A phenylalanine, flanked by isoleucines and valines and ringed by charged side chains, sat at the heart of this site on the bacterial conjugal transfer protein TraB. An 81-residue minibinder covered it with two helices and their neighboring loops.

Target sequence: MDKIQKQALQVAKEIVVKFIEVGRISPSNFSEHFNAIHADVVASIVEQENKLAGDGALDGNGDAR

Starting binder: MPFDNEDAVRLLEFGVELIFKYAPDPGESIDSNPRARAFLKLMIRFVVKLLDIPSPVERRRKFEEYMAELRSAAERLLANQ

In silico complex, binder last:
Amino acid sequence: MDKIQKQALQVAKEIVVKFIEVGRISPSNFSEHFNAIHADVVASIVEQENKLAGDGALDGNGDAR
Amino acid sequence: MPFDNEDAVRLLEFGVELIFKYAPDPGESIDSNPRARAFLKLMIRFVVKLLDIPSPVERRRKFEEYMAELRSAAERLLANQ
């Protein structure tokens, strides 16, 4: 399991635990909600990592070399 | 340490409390409510951004900014359901 997936599991777990505490998620619908939340967290982390990894390799292109 | 980050945890708790406040029906699936889904995605984005800020001073400043944005988004997305 890569680093992004591991971080996403931790964030998704905390979100789901809070929803369980307030009664919005139960054991019977846990997998449905967890999978959707986990996917959203992964997508958000990937988006953040792409910005830092220079996805727009010319983002800071004040030095257009 | 994602959950050593006090500001990220507080923002997550605040977002969940807003969802519960405006959409408290425990029988409703979050996935079947597109406005609640959109709000949750925004909350997740802000939490992830906070986790990526190493400076505690900058992180607290962004936390306060994100709190205000989540409150505004909740009124827009959740309160009008």
């Amino acid at each position: 399991m890569d680093k992004i997936q591991k971080q996403a599991l931790q964030v998704a777990k905390e979100i789901v635990v809070k929803f369980i505490e307030v009664g919005r998620i139960s054991p019977s619908n846990f997998s449905e909600h967890f999978n959707a939340i986990h996917a959203d967290v992964v997508a958000s982390i990937v988006e953040q990592e792409n910005k830092l990894a220079g996805d727009g390799a010319l983002d800071g292109n004040g030095d257009a070399r | 340490m994602p959950f050593d980050n006090e500001d990220a945890v507080r923002l997550l708790e605040f977002g969940v409390e807003l969802i519960f406040k405006y959409a408290p029906d425990p029988g409703e699936s979050i996935d079947s409510n597109p406005r609640a889904r959109a709000f949750l995605k925004l909350m997740i984005r802000f939490v992830v951004k906070l986790l990526d800020i190493p400076s505690p001073v900058e992180r607290r400043r962004k936390f306060e900014e994100y709190m205000a944005e989540l409150r505004s988004a909740a009124e827009r997305l959740l309160a009008n359901q």

All structures and mutational effects here came from computation, and none was measured in an experiment.

In the starting model, binder residues V16, I19, I30 and L40 surrounded that phenylalanine, target F19, while binder L12, M43 and I44 lay against target I15. Salt bridges joined binder E13 to target K18 and binder R37 to target D40. Each variant was made from, and compared with, the best design up to that point, called the parent sequence.

## Variant 1: A23F

For the A23F variant, predicted binding to the target deteriorated. Binder A23, in the loop after helix 1, had made a backbone hydrogen bond with target R24. With phenylalanine there, the binder could not be placed reliably, so there were no new contacts to inspect. A backbone bond needs no large side chain, and the ring may simply have been too bulky for this turn. The starting design remained the parent sequence.

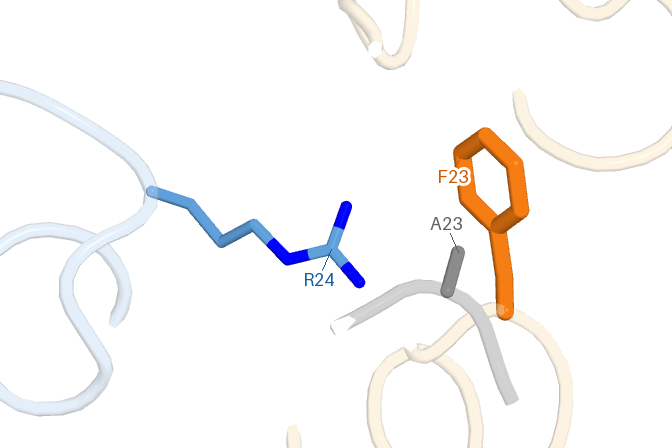
A23F beside target R24, with the old side chain in gray, the new one in orange and the target residue in blue. Only one of the repeated predictions is pictured each time, with dashes for its possible hydrogen bonds; the text follows the consensus of the predictions, so the two can differ.

## Variant 2: F3L/F20Q

The computed outcome for F3L/F20Q, relative to the parent sequence, was a large gain. In the binder's N-terminal loop, F3 had rested on target Q10, V11 and E14, whereas leucine reached only E14. On helix 1, Q20 kept the contact that F20 had made with target V22, and also leaned against target R24 and hydrogen-bonded to it.

A glutamine amide can accept a hydrogen bond from arginine, which made position 20 the likelier source of the gain, although this pair alone could not establish that. Both mutations were carried forward.

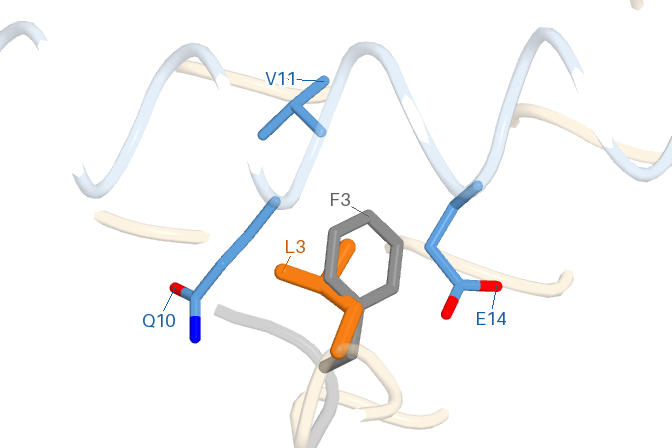
F3L with target Q10, V11 and E14.

## Variant 3: R45K

According to the structural model, R45K left binding essentially unaffected. Binder R45, on helix 2, had formed a salt bridge with target E47. Lysine lost that pairing and sat near the like charge of target K51. Both changes look unfavorable on paper, so charge pairing at this edge apparently counted for little. R45 stayed.

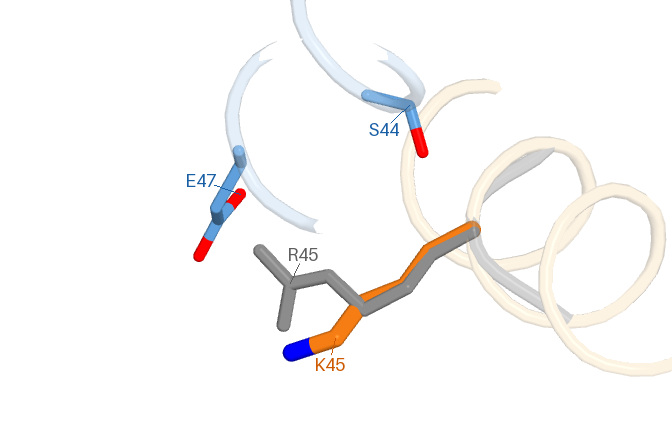
R45K with target S44 and E47.

## Variant 4: L12N

Upon L12N, the complex was predicted to form far less readily. Binder L12, on helix 1, had nestled against target E14, I15 and K18, and the asparagine variant gave no dependable bound structure. Leucine suits a surface made of isoleucine and the carbon stems of charged residues. A short polar amide there would probably give up water without gaining good partners. The mutation was dropped.

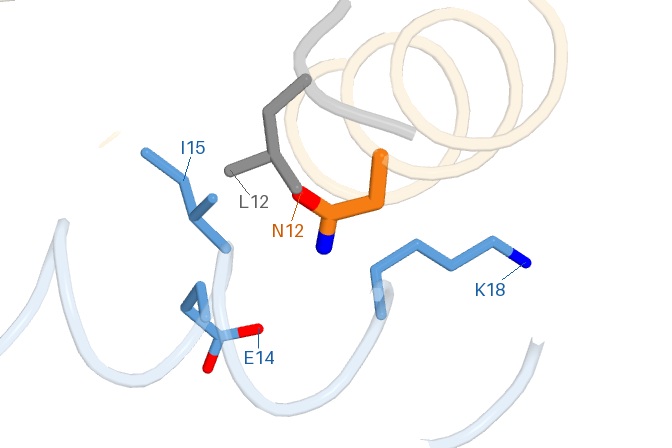
L12N, overlaid on the earlier design's pose, with target E14, I15 and K18.

## Variant 5: D52Y

What D52Y did to modelled binding was strengthen it. At the end of binder helix 2, aspartate had offered just a hydrogen bond to target Q48. Tyrosine lay along target Q48, E49 and L52 and hydrogen-bonded to Q7 and E49.

A broad ring with a polar tip seemed well matched to this partly polar surface. The gain came even though binder L12, V16 and M43 lost touch with target E14, K18 and I15, respectively. Y52 entered the parent sequence.

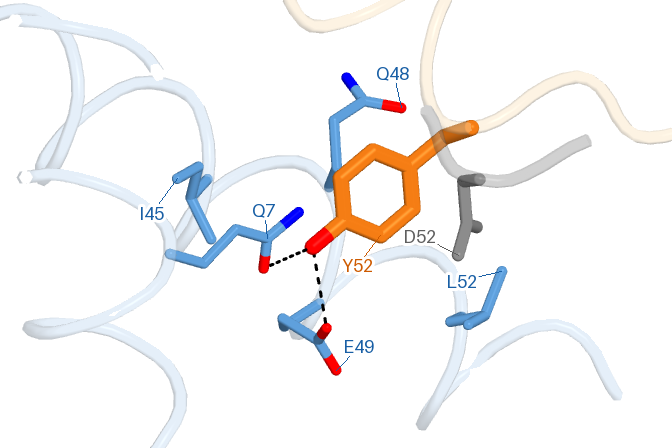
D52Y among target Q7, I45, Q48, E49 and L52.

## Variant 6: Y52T

Y52T was computed to be unfavorable for binding. Threonine still touched target Q48 but gave up the hydrogen bonds to Q7 and E49 and the packing against E49 and L52. Binder L12, V16 and Q20 regained some contacts, without making up the difference. Since both aspartate and threonine ranked below tyrosine, reach and surface area appeared to matter here. Y52 was retained.

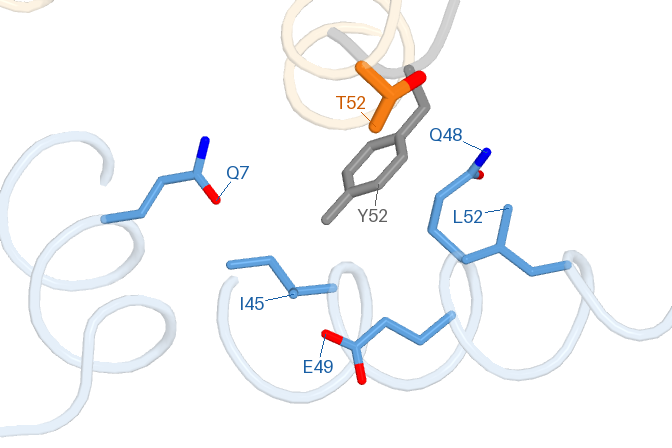
Y52T among target Q7, I45, Q48, E49 and L52.

## Variant 7: R37M

For the R37M variant, binding was expected to deteriorate. Binder R37, on helix 2, had paired with target D40, while methionine found no lasting partner. Methionine is long and flexible but uncharged, so the missing salt bridge was the simplest explanation. Elsewhere, binder L3, L12 and V16 picked up contacts and I30 lost its contact with target R24. The parent sequence kept R37.

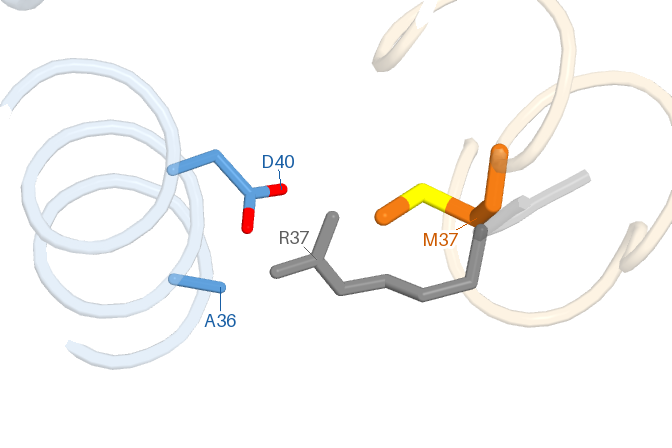
R37M with target A36 and D40.

## Variant 8: M1S

Set against the parent sequence, the predicted outcome for M1S was a gain. The binder's first residue had only grazed target Q10 as methionine, and it only grazed target E14 as serine. The contacts did not explain the improvement. S1 was carried forward.

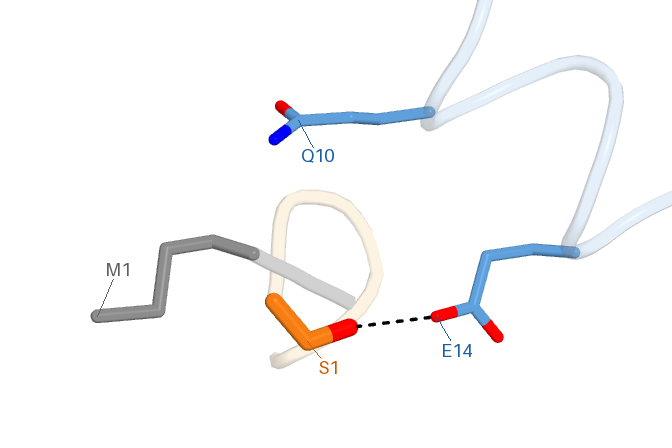
M1S with target Q10 and E14.

## Variant 9: L3F

In the model, L3F left binding about where it was. Restoring phenylalanine to the binder's N-terminal loop added a contact with target V11 to the existing one with E14, for no clear benefit. This reversal separated the mutations of variant 2, albeit in a later background, and pointed to F20Q as the main contributor there. L3 stayed.

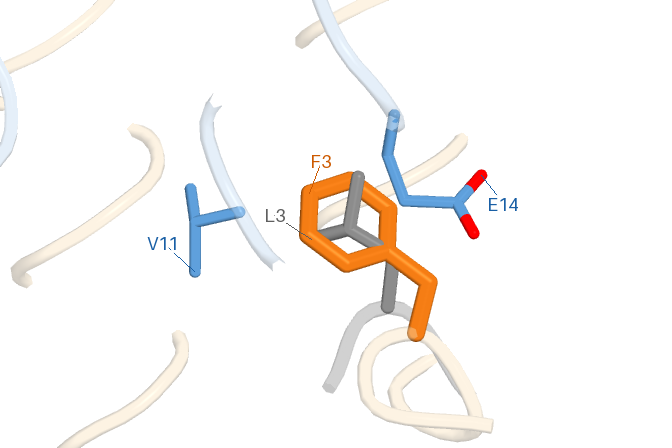
L3F with target V11 and E14.

## Variant 10: V9I/L12I

With V9I/L12I, the complex was predicted to form about as readily as before. On binder helix 1, V9 had brushed target K18, and I9 made no consistent contact. I12 held on to target I15 but lost K18.

The surrounding packing shifted both ways: binder V16 and M43 gained target K18 and I15, while binder P2 and I44 lost target V11 and I37. Read alongside L12N, this suggested that hydrophobic character at position 12 mattered more than exact shape. Neither mutation was kept.

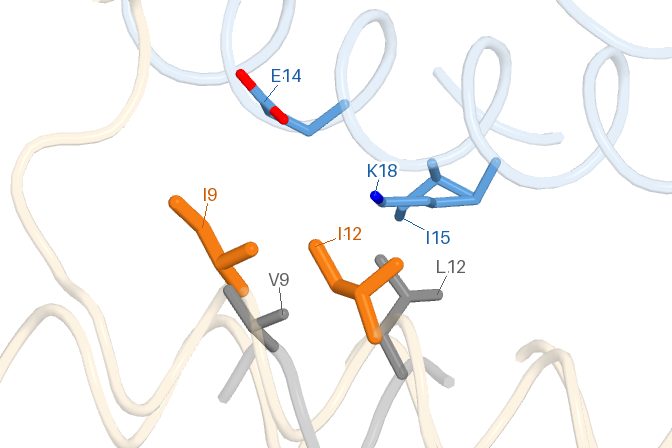
V9I and L12I with target E14, I15 and K18.

## Variant 11: R45V/L51V

R45V/L51V left computed binding much as it was. On binder helix 2, V45 traded the salt bridge with target E47 for a glancing contact with S44. Position 51 remained marginal, skimming target Q7 instead of V11, and binder Q20 gained packing against target R24. As with R45K, the bridge to E47 looked dispensable. The parent sequence was unchanged.

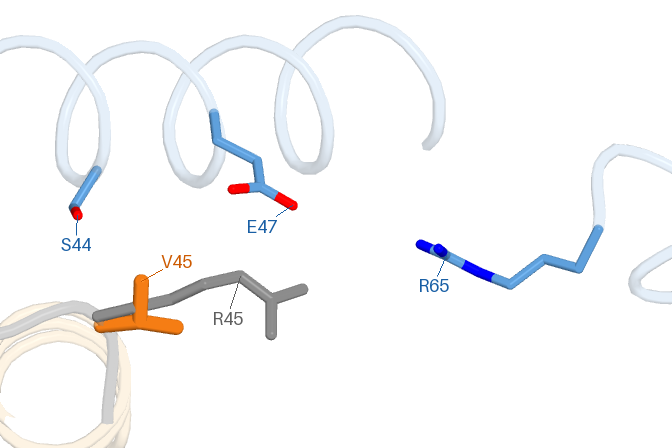
R45V with target S44, E47 and R65.

## Variant 12: Q20Y/L40M

Q20Y/L40M came out as strongly unfavorable for predicted binding. Binder Y20 still lay against target V22 but lacked glutamine's hydrogen bond to R24. On helix 2, M40 kept target F19 and added I37, while binder P2 lost target V11.

The missing hydrogen bond was a plausible cause, especially as the lower-ranked starting design also had an aromatic ring at position 20. However, L40M was never tested alone and could have shared the blame. Both mutations were discarded.

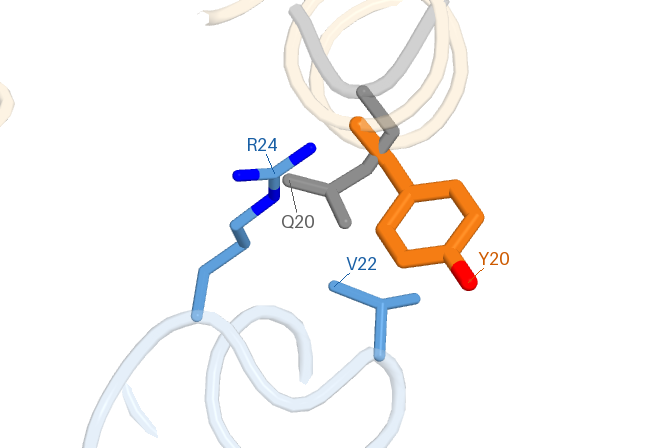
Q20Y with target V22 and R24.

## Variant 13: D31V

For the D31V variant, modelled binding improved. Binder D31, in the loop between helices 1 and 2, had made only faint contact with target E32, H33 and A36, and valine settled against all of them. New hydrogen bonds also appeared, from the backbone of binder E28 to target R24 and from binder S32 to target E32.

Removing a negative charge beside target E32 and supplying a nonpolar surface probably let the loop sit more snugly. V31 joined the parent sequence.

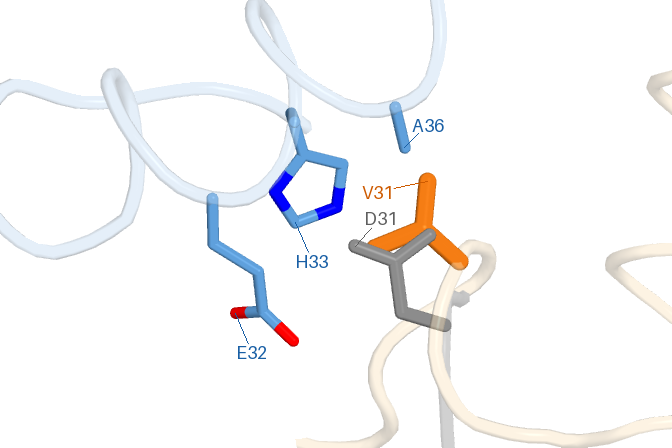
D31V with target E32, H33 and A36.

## Variant 14: P2F

The predicted outcome for P2F, compared with the parent sequence, was a wash. Binder P2 had rested on target Q10 and V11, and phenylalanine lay against E14 instead. The N-terminal loop seemed able to exchange one modest contact for another, with no reward for extra bulk. P2 stayed.

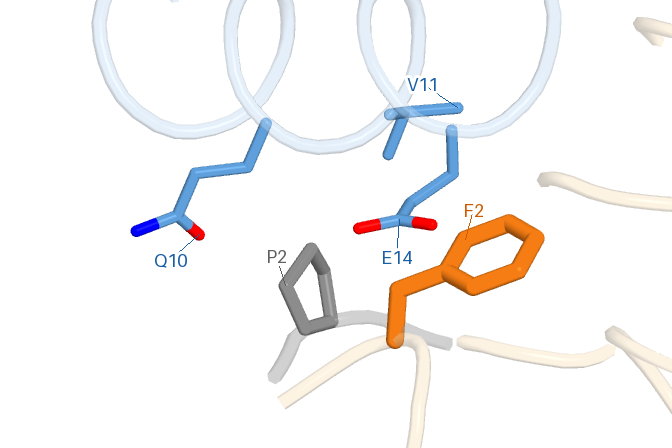
P2F with target Q10, V11 and E14.

## Variant 15: E28V

According to the model, E28V made no appreciable difference to binding. This binder loop residue hydrogen-bonded to target R24 through its backbone, which valine could do just as glutamate had. Binder S29 and S32 lost their hydrogen bonds to target E32, and binder K49 lost contact with target Q48, suggesting that these interactions contributed little. The mutation was not kept.

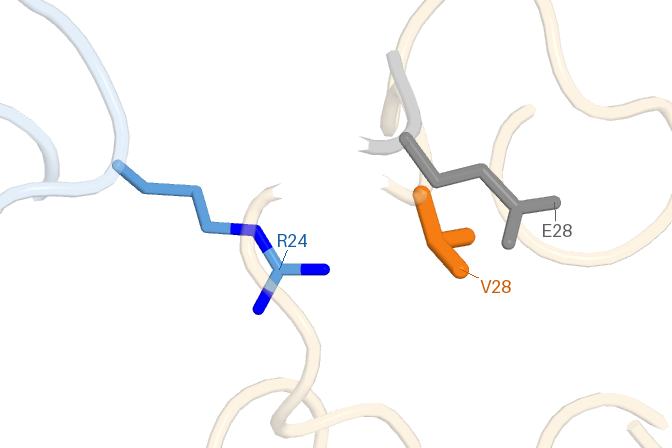
E28V with target R24.

## Variant 16: V31L

Upon V31L, the complex was expected to form about as readily. Leucine covered the same patch of target E32, H33 and A36. Nearby, binder E28 and S29 lost their hydrogen bonds to target R24 and E32, and binder I30 lost contact with target H33. Either aliphatic residue apparently served at position 31, despite these adjustments in the loop. V31 remained.

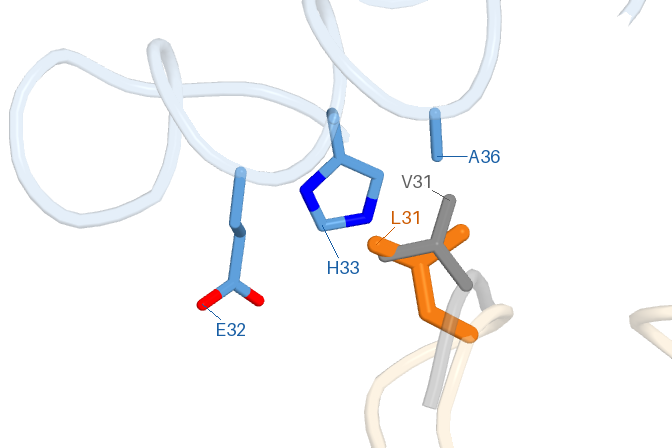
V31L with target E32, H33 and A36.

## Variant 17: E28Q

What E28Q did to predicted binding was leave it roughly as it stood. Binder Q28 only skimmed target R24, and the backbone hydrogen bond made by E28 was gone. Together with E28V, this implied that neither the charge nor that bond was essential. E28 was retained.

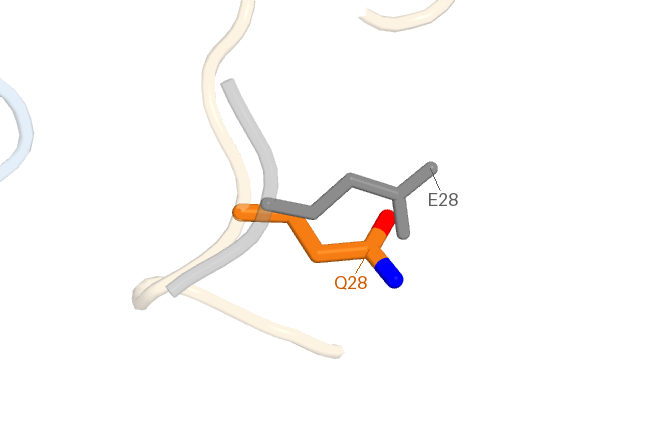
E28Q, with no target residue near enough to be drawn.

## The best design and what the predictions favored

The best design carried M1S/F3L/F20Q/D31V/D52Y. It ranked far above the start, and its interface was predicted with confidence.

Final sequence: SPLDNEDAVRLLEFGVELIQKYAPDPGESIVSNPRARAFLKLMIRFVVKLLYIPSPVERRRKFEEYMAELRSAAERLLANQ

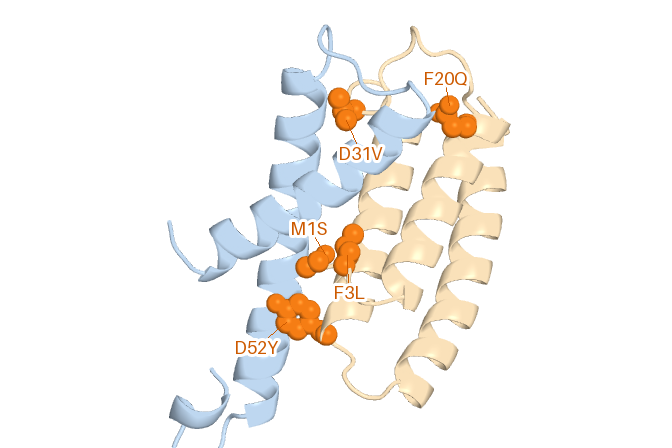
The final complex, with the target in pale blue, the binder in pale orange and the side chains that differ from the start as orange spheres.

The predictions favored a hydrophobic center over target I15, F19, V22, I37, V41 and I45, supplied by binder L12, V16, I19, I30, L40, I44 and V48. Of these, only position 12 was mutated alone, so the case for the rest came from their modelled contacts.

Around that center, the preferred binder residues were glutamine at 20 to hydrogen-bond with target R24, valine or leucine at 31 against target E32, H33 and A36, arginine at 37 opposite target D40, and tyrosine at 52 to span target Q7, Q48, E49 and L52. Serine ranked above methionine at position 1 for no evident reason, while positions 2, 3, 9, 28, 45 and 51 tolerated the substitutions tried.

The predictions argued against a small polar residue at binder position 12, a bulky ring at 23, an acid at 31, loss of the positive charge at 37, a short side chain at 52 and, less certainly, an aromatic residue at 20.